The target was an Arthrobacter protein annotated as activator of Hsp90 ATPase homolog 1-like, or possibly one domain of it. Its binding site combined helices bearing hydrophobic side chains with a largely acidic stretch of strands and loops.

Target sequence: MDSIFSHQSVDGMDGDAEGPPPATTVEITVPRDVADAFAGFTDGIHLWWPVSLTHFGEGTHPEFTDGELFEEDASGRTRLWATVLGSPSANELQLAWHHRGNPDLSTRVSISFTPAESGTRLTLTQDGWAAGETGVEQRAAAPDWEAALFSYRRFMGGA

Starting 64-residue minibinder: MTIFEEVLEAVKDDPTQQEFFLSLYEYFKSNDLDDEYIREMERRMRYYFEFKRRRERRRRRRRR

Co-folded model of the target and the binder:
Amino acid sequence: MDSIFSHQSVDGMDGDAEGPPPATTVEITVPRDVADAFAGFTDGIHLWWPVSLTHFGEGTHPEFTDGELFEEDASGRTRLWATVLGSPSANELQLAWHHRGNPDLSTRVSISFTPAESGTRLTLTQDGWAAGETGVEQRAAAPDWEAALFSYRRFMGGA
Amino acid sequence: MTIFEEVLEAVKDDPTQQEFFLSLYEYFKSNDLDDEYIREMERRMRYYFEFKRRRERRRRRRRR
């Protein structure tokens, strides 16, 4: 008598439902010192953030203020992008990124600014993805950081 | 007056911002950037000042 159905648990055989996706990492170098790179990333964001990566489009104003990163259009509509979790120094910035403006879909964006031979190395990671379909939606809504940081690098004097 | 000159005048009493925008202006001049990029940056700087002006007018109209 075979129990062919009693405990069919092919343990450890699939990876389609395992753990959260790996972190996103983007690294660039700009020919400015750490203080300038940090100021350009934060105070200058309205000058370099790609319009194609905004919710309101042309004429919108992205801004860091009062522990938030948001955009505001000419009529005063706002859309929150992130909450600042911390900036322990001018070398680091940590954000809770609110995908589609939803804090329940938050992930972590960590940005470090490290001296390099001829400037500053910026390393951005995004992690904290949920498992399953929620995590897929988070990644689909996440900024194209390569495109954003390409614009930042050009703004800060990189090729 | 160019937008860079307008920006420099607007921040003339803030040494940190003066240094940042002068540094940015020298970068634009020395890196042979194409005209479309320079005009896009000028457009964004104009959006910024128009945005600040509109925000200030809204505050004043609430008090009359």
């Amino acid at each position: 008598m075979d129990s062919i159905f009693s405990h069919q648990s092919v343990d450890g055989m699939d990876g389609d439902a395992e753990g959260p996706p790996p972190a996103t990492t983007v690294e660039i170098t700009v020919p400015r010192d750490v203080a300038d790179a940090f100021a350009g990333f934060t105070d200058g964001i309205h000058l370099w953030w790609p319009v194609s990566l905004t919710h309101f489009g042309e004429g919108t104003h992205p801004e860091f203020t009062d522990g938030e990163l948001f955009e505001e259009d000419a009529s005063g509509r706002t859309r929150l992008w992130a909450t600042v979790l911390g900036s322990p120094s001018a070398n680091e910035l940590q954000l809770a990124w609110h995908h589609r403006g939803n804090p329940d879909l938050s992930t972590r964006v960590s940005i470090s600014f490290t001296p390099a031979e001829s400037g500053t190395r910026l390393t951005l990671t995004q992690d904290g993805w949920a498992a399953g379909e929620t995590g897929v939606e988070q990644r689909a809504a996440a900024p194209d950081w390569e495109a954003a940081l390409f614009s930042y690098r050009r703004f800060m004097g990189g090729a | 007056m160019t937008i860079f000159e307008e920006v420099l005048e607007a921040v003339k009493d803030d040494p940190t911002q003066q240094e940042f925008f002068l540094s940015l202006y020298e970068y634009f001049k020395s890196n042979d950037l194409d005209d479309e990029y320079i005009r896009e940056m000028e457009r964004r700087m104009r959006y910024y000042f128009e945005f600040k002006r509109r925000r200030e007018r809204r505050r004043r109209r609430r008090r009359r």

The binder rested its second and third helices against the site, which included target Leu47 and Phe155 and the acidic Glu58, Glu63 and Glu72. All structures and binding outcomes here were computed, and none was checked by experiment. Each candidate was made by mutating the best binder so far, called the reference, and was compared with it.

## Candidate 1: position 41

Met41Ile changed a third-helix residue that lay against target Leu47. The variant was predicted to be an improved binder and became the reference. Ile41 touched both Leu47 and Phe155 of the target, suggesting that a compact, branched side chain suited this hydrophobic patch. Elsewhere, binder Arg54 gained a hydrogen bond to the target backbone and binder Tyr27 lost one.

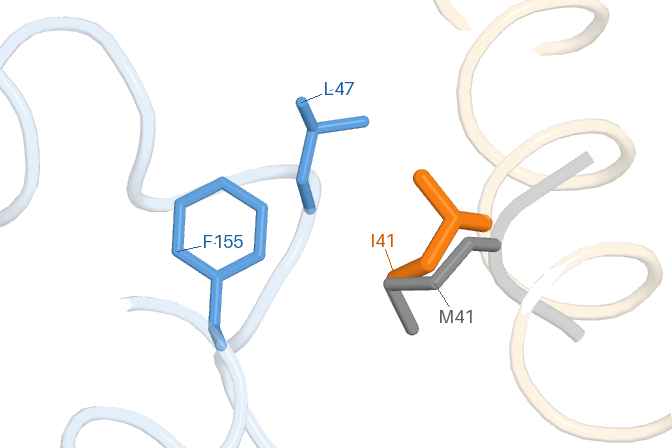
Met41Ile beside target Leu47 and Phe155, with the old side chain gray, the new one orange and target residues blue. The close-ups each come from a single predicted structure, whose polar contacts are dashed; a bond that most other predictions lack is treated as absent in the text.

## Candidate 2: positions 43 and 47

Arg43Lys/Tyr47Ile altered the third helix, where Arg43 grazed target Glu58, and Tyr47 hydrogen-bonded to Glu58 and leaned on Gly59. The pair was expected to raise affinity and was carried forward. Lys43 formed a salt bridge with Glu58, while Ile47 kept the Gly59 contact. The charge pairing may have helped, but neither mutation was tested alone.

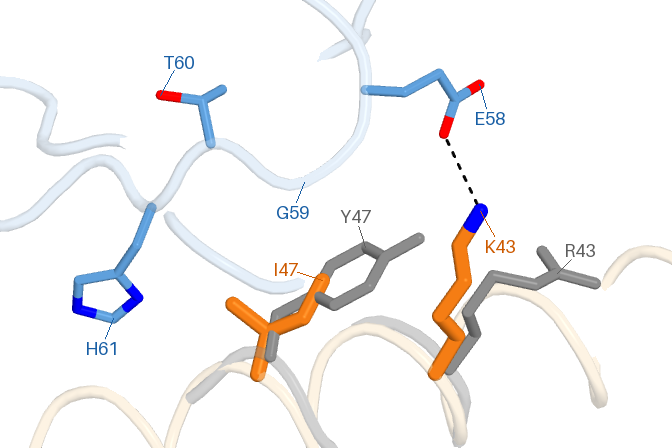
Arg43Lys/Tyr47Ile near target Glu58 and Gly59.

## Candidate 3: position 7

Val7Ile enlarged a first-helix residue with no steady target contact. Predicted affinity was maintained, and the reference stayed. Ile7 also lay away from the interface, which probably explained the indifference.

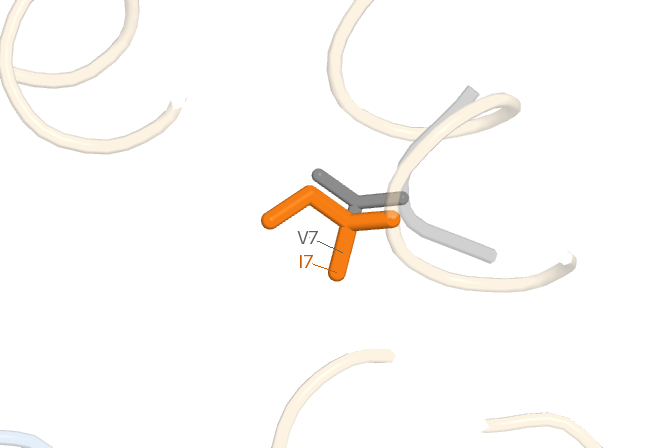
Val7Ile, with no target residue close enough to draw.

## Candidate 4: position 45

Met45Phe replaced another third-helix neighbor of target Leu47. The variant was modelled as roughly equivalent to the reference and was not kept. Phe45 made the same contact, so either hydrophobic side chain seemed adequate.

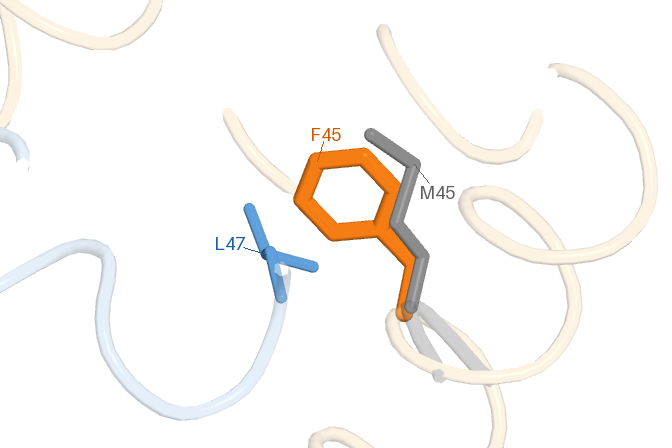
Met45Phe beside target Leu47.

## Candidate 5: position 27

Tyr27His changed a second-helix residue resting on target Gly157. It was expected to leave affinity intact and was not adopted. His27 only brushed target Arg32 and Phe155 through Gly157, suggesting that the tyrosine's contact had contributed little.

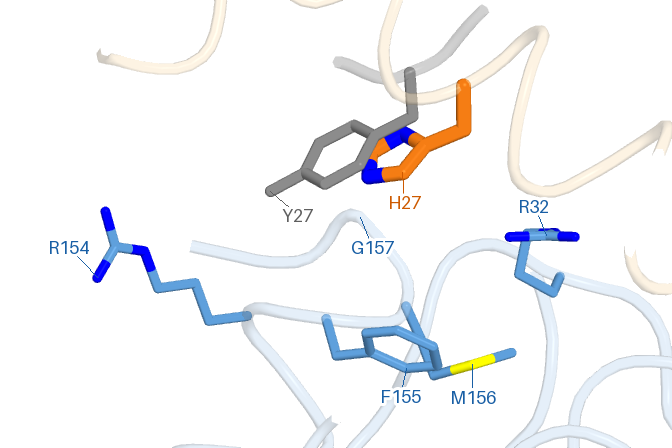
Tyr27His near target Arg32, Phe155, Met156 and Gly157.

## Candidate 6: positions 19, 20, 44 and 55

Glu19Val/Phe20Glu/Arg44Asn/Arg55Glu spanned both contacting helices. Glu19 had no steady partner, and Phe20 lay against target Gly40, Gly44 and Phe155. Arg44 touched target Leu47 and hydrogen-bonded to the backbone of Leu47 and Trp49, while Arg55 paired with target Glu63.

Predicted affinity decreased, and the variant was dropped. It could not be placed reliably on the target. Putting a charge at a hydrophobic contact, removing backbone bonds and facing acid with acid were all plausible, inseparable causes.

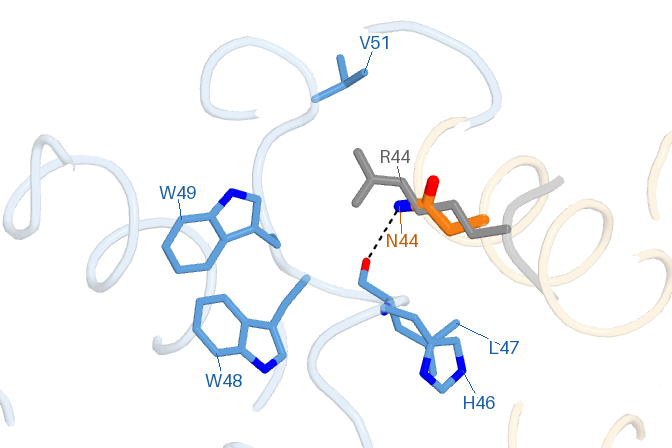
Arg44Asn near target His46, Leu47 and Trp49.

## Candidate 7: positions 33, 44 and 54

In Leu33Phe/Arg44Leu/Arg54Glu, the original loop residue Leu33 grazed target Arg154, and Arg44 held the backbone of target Leu47 and Trp49. Arg54, on the third helix, paired with target Glu72, bonded to the Asp73 backbone and touched Ala74.

The variant was predicted to be a severely compromised binder and was discarded. No dependable binding arrangement emerged. Leucine cannot donate side-chain hydrogen bonds, and Glu54 might have repelled target Glu72, though neither effect was isolated.

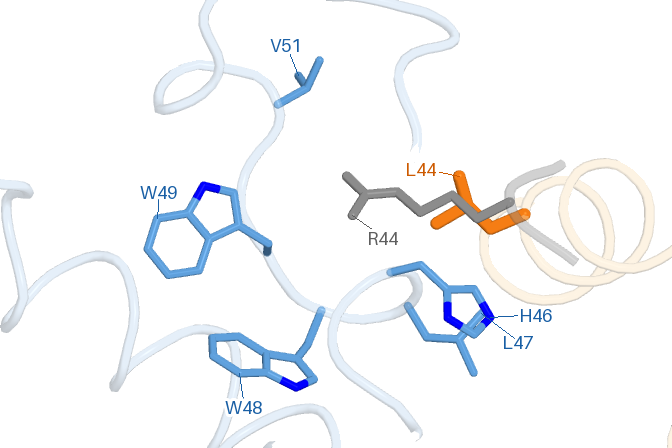
Arg44Leu near target His46, Leu47 and Trp49.

## Candidate 8: position 23

Ser23Ile replaced a second-helix serine that hydrogen-bonded to target Arg32. Affinity was expected to stay about the same, and the reference was retained. Ile23 merely skimmed target Arg32 and Asp36, so the hydrogen bond appeared dispensable.

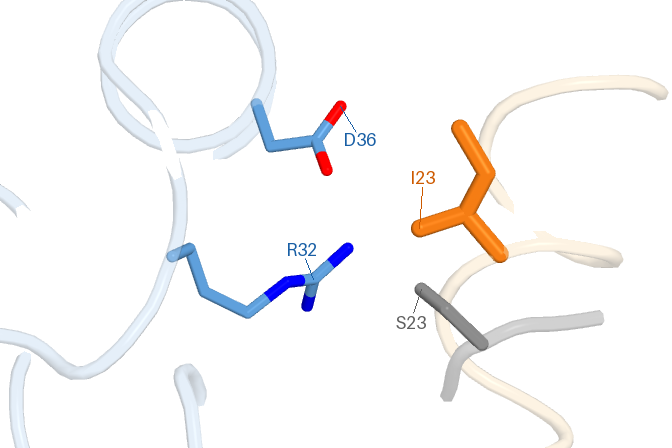
Ser23Ile near target Arg32 and Asp36.

## Candidate 9: position 40

Glu40Trp removed a third-helix negative charge that sat close to target Glu58, itself negative. Computed affinity fell, and the mutation was rejected. Trp40 reached target Leu47 and Trp48, but binder Arg44 lost its hydrogen bond to the target Trp49 backbone. The bulky ring may have disturbed a bond worth more than the added packing.

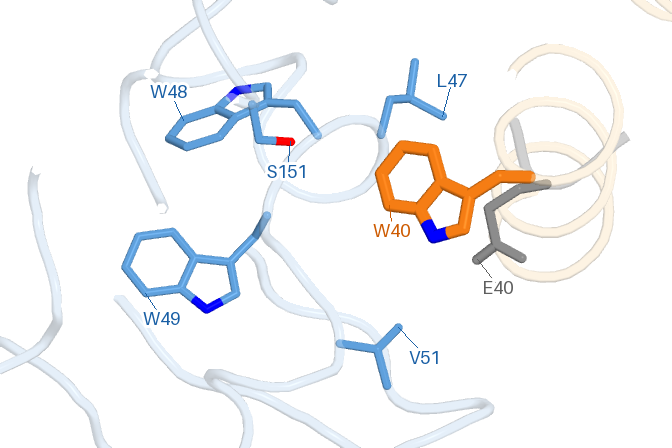
Glu40Trp near target Leu47, Trp48 and Trp49.

## Candidate 10: positions 19, 27, 45 and 51

Glu19Lys/Tyr27His/Met45Phe/Phe51Leu combined two earlier mutations with two new ones. Glu19 had no steady contact, while Tyr27 touched target Gly157, Met45 touched target Leu47, and Phe51, on the third helix, touched target His61 and Glu72.

The variant was modelled as an improved binder and became the reference. Lys19 formed a salt bridge with target Asp36, His27 grazed Gly157, and Phe45 and Leu51 kept their predecessors' partners. The salt bridge was a plausible contributor, but the gain belonged to the set.

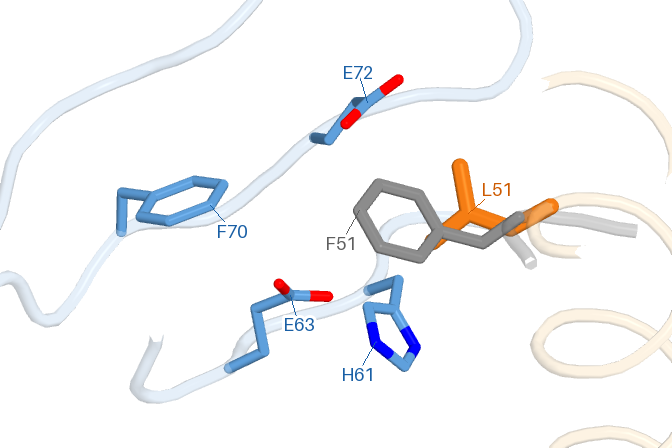
Phe51Leu near target His61 and Glu72.

## Candidate 11: position 51

Leu51Arg put a positive charge where leucine touched target His61 and Glu72. It was expected to leave affinity unchanged and was not kept. Arg51 retained the His61 contact and paired with target Glu63 and Glu72. Binder Arg54 and Arg55 already served those acids, perhaps leaving little to gain.

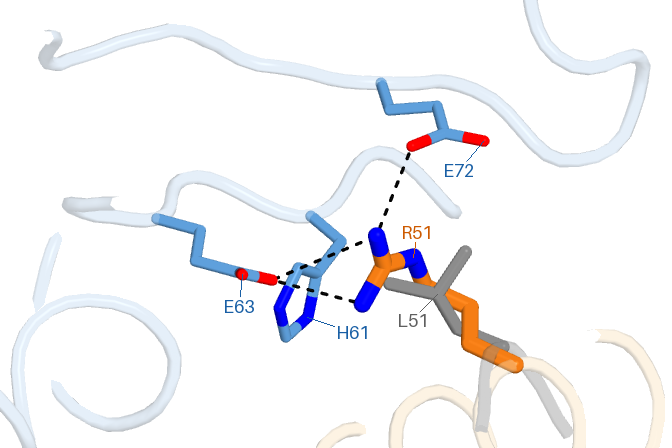
Leu51Arg near target His61, Glu63 and Glu72.

## Candidate 12: positions 44, 51 and 54

Arg44Phe/Leu51Asn/Arg54Tyr altered the third helix. Arg44 now bonded to the backbone of target His46 and Trp49, and Leu51 touched target His61 and Glu72. Arg54 paired with Glu72 and bonded to the backbone of target Asp73 and Ala74.

Predicted affinity dropped sharply, and the variant was set aside. Its position on the target was uncertain. The aromatic rings probably could not replace the arginines' polar interactions, although Asn51 may also have mattered.

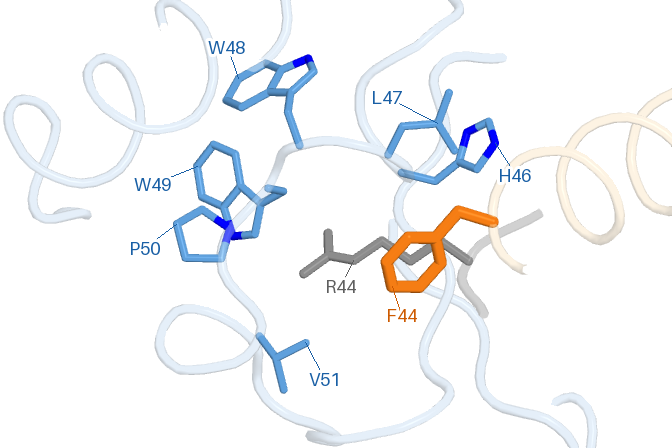
Arg44Phe near target His46, Leu47 and Trp49.

## Candidate 13: position 41

Ile41Tyr enlarged a residue then touching target Leu47. The variant was predicted to be a weaker binder, so isoleucine stayed. Tyr41 touched target Leu47 and Phe155, as isoleucine had when first introduced, so contacts alone did not explain the loss. A larger, more polar side chain may have fitted less well.

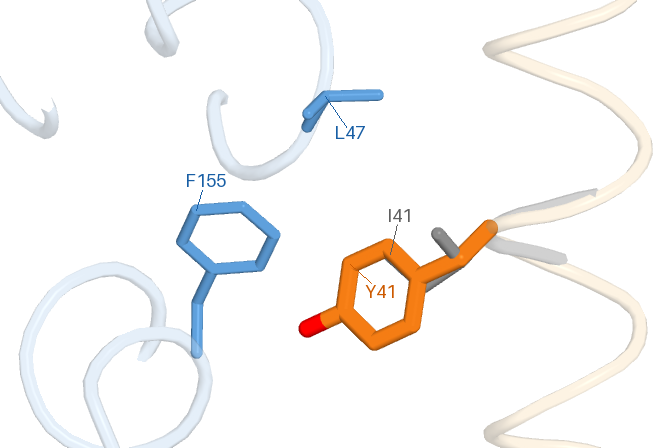
Ile41Tyr beside target Leu47 and Phe155.

## Candidate 14: positions 37, 43, 47 and 55

Tyr37Phe/Lys43Gln/Ile47Tyr/Arg55Gln ran along the third helix. Tyr37 lay against target Arg154 and Ile47 against target Gly59, while Lys43 paired with target Glu58 and Arg55 with target Glu63 and Glu72.

The set was expected to lower affinity greatly and was discarded. The binder found no well-defined placement. Losing positive charge opposite the acidic stretch was a likely cause, but no single mutation could be blamed.

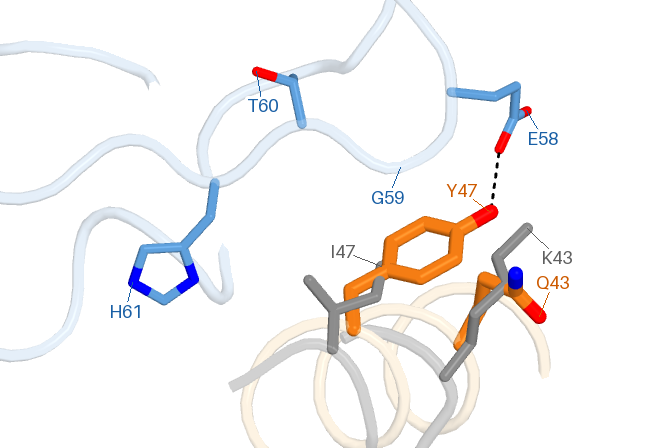
Lys43Gln/Ile47Tyr near target Glu58 and Gly59.

## Candidate 15: position 44

Arg44Gly removed the side chain that touched target Leu47 and bonded to the backbone of target His46 and Trp49. Predicted affinity decreased, and the reference stood. Gly44 made only glancing contact with His46 and Leu47. This lone mutation supported a role for Arg44 itself, although glycine can also destabilize a helix.

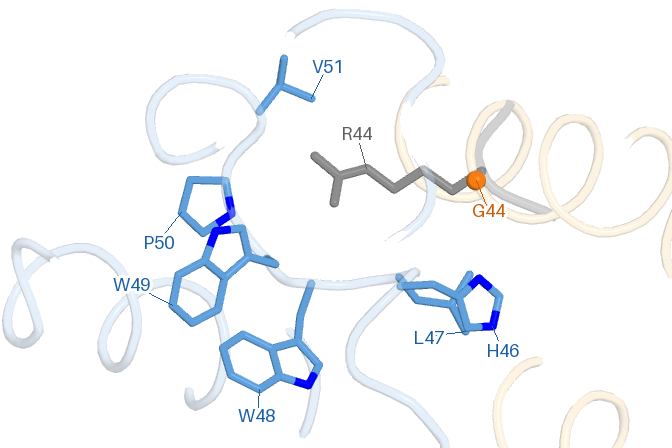
Arg44Gly near target His46, Leu47 and Trp49.

## Candidate 16: position 28

Phe28Glu changed a second-helix residue with no steady target contact. The variant was predicted to bind better and became the reference. Glu28 formed a salt bridge with target Arg154, suggesting that an idle position had gained a useful complementary charge.

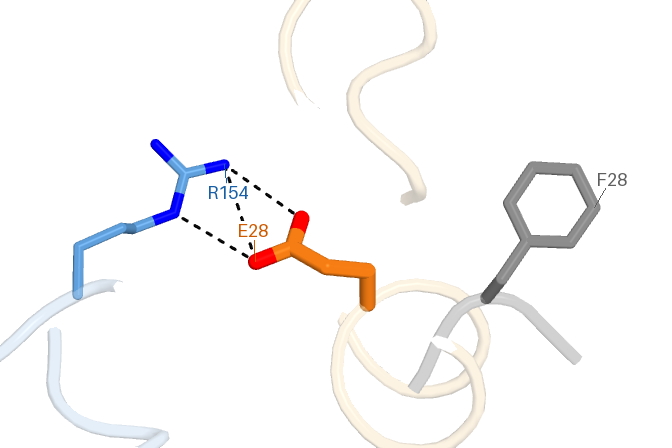
Phe28Glu beside target Arg154.

## Candidate 17: positions 23, 33 and 50

Ser23Ile/Leu33Ala/Glu50Ala changed a serine that now only grazed target Arg32, plus loop and third-helix residues without steady contacts. The set was expected to raise affinity and was carried forward.

Ile23 settled against target Arg32, Phe155 and Met156, while neither alanine engaged the target. Binder Glu26 paired with Arg32, His27 shifted its backbone hydrogen bond from target Gly157 to Phe155, and Leu24 lost contact with Phe155. Ser23Ile alone had been neutral in an earlier reference, so any benefit from it probably depended on its surroundings.

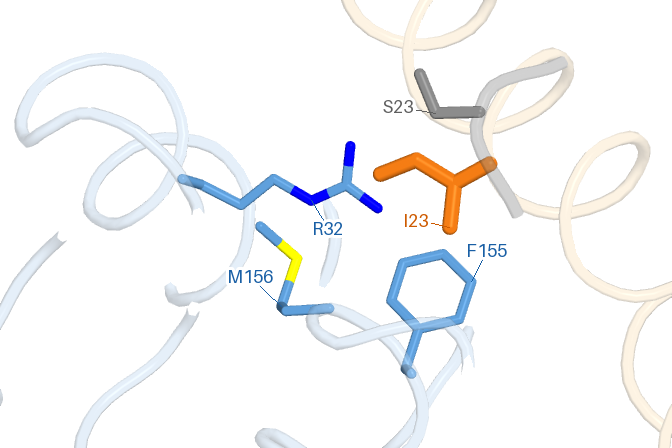
Ser23Ile against target Arg32, Phe155 and Met156.

## Candidate 18: position 24

Leu24Ala shortened a second-helix residue that no longer touched the target steadily. Predicted affinity fell steeply, and the mutation was rejected. Ala24 reached target Phe155, but binder Phe20 lost target Leu47, Ile23 lost Phe155, and Glu26 lost its salt bridge with target Arg32. Leu24 may have braced the helix so that its neighbors could reach their partners.

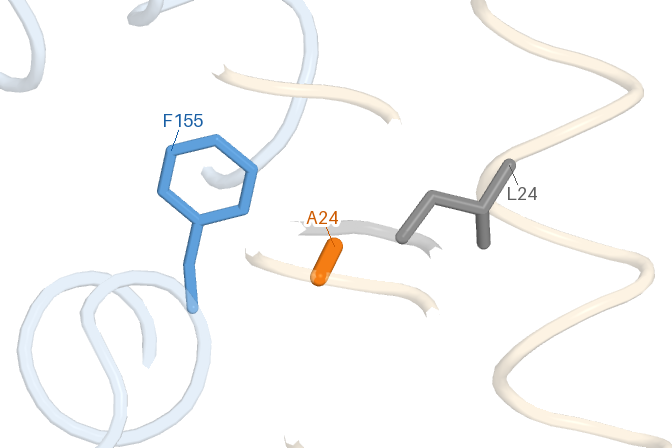
Leu24Ala near target Phe155.

## The final design and the target's preferences

Candidate 17 was the best overall, with a confidently modelled interface and far better predicted binding than the start.

Final sequence: MTIFEEVLEAVKDDPTQQKFFLILYEHEKSNDADDEYIREIEKRFRIYFALKRRRERRRRRRRR

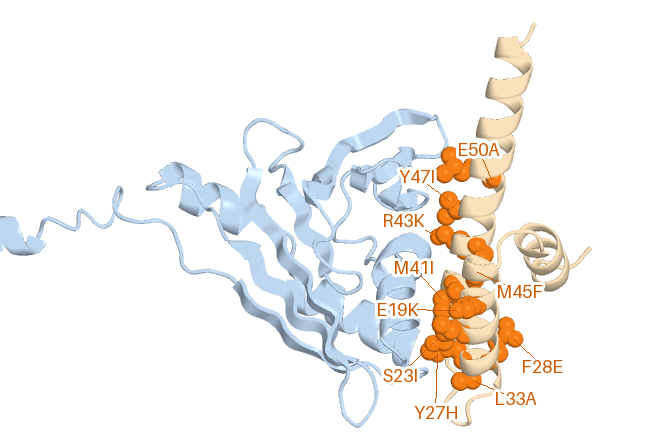
The final complex, with the target pale blue, the binder pale orange and side chains that differ from the start as orange spheres.

The predictions favored hydrophobic cover for target Leu47 and Phe155, supplied by binder Phe20, Ile23, Ile41 and Phe45. Position 41 did best with isoleucine, whereas position 45 accepted methionine or phenylalanine. Binder Arg44 anchored the target backbone at His46 and Trp49, and every candidate lacking it fared worse.

Around this core, the favored designs carried complementary charges. Binder Lys43, Arg54 and Arg55 faced target Glu58, Glu63 and Glu72, and Lys19 faced target Asp36, although none was tested alone. Binder Glu26 met target Arg32 and Asp34 met target Arg154. Glu28 helped when introduced, though its salt bridge was not among the final contacts.

The predictions argued against tryptophan at binder position 40, tyrosine at 41, replacing Arg44, shrinking Leu24, and combinations that stripped positive charge from the third helix.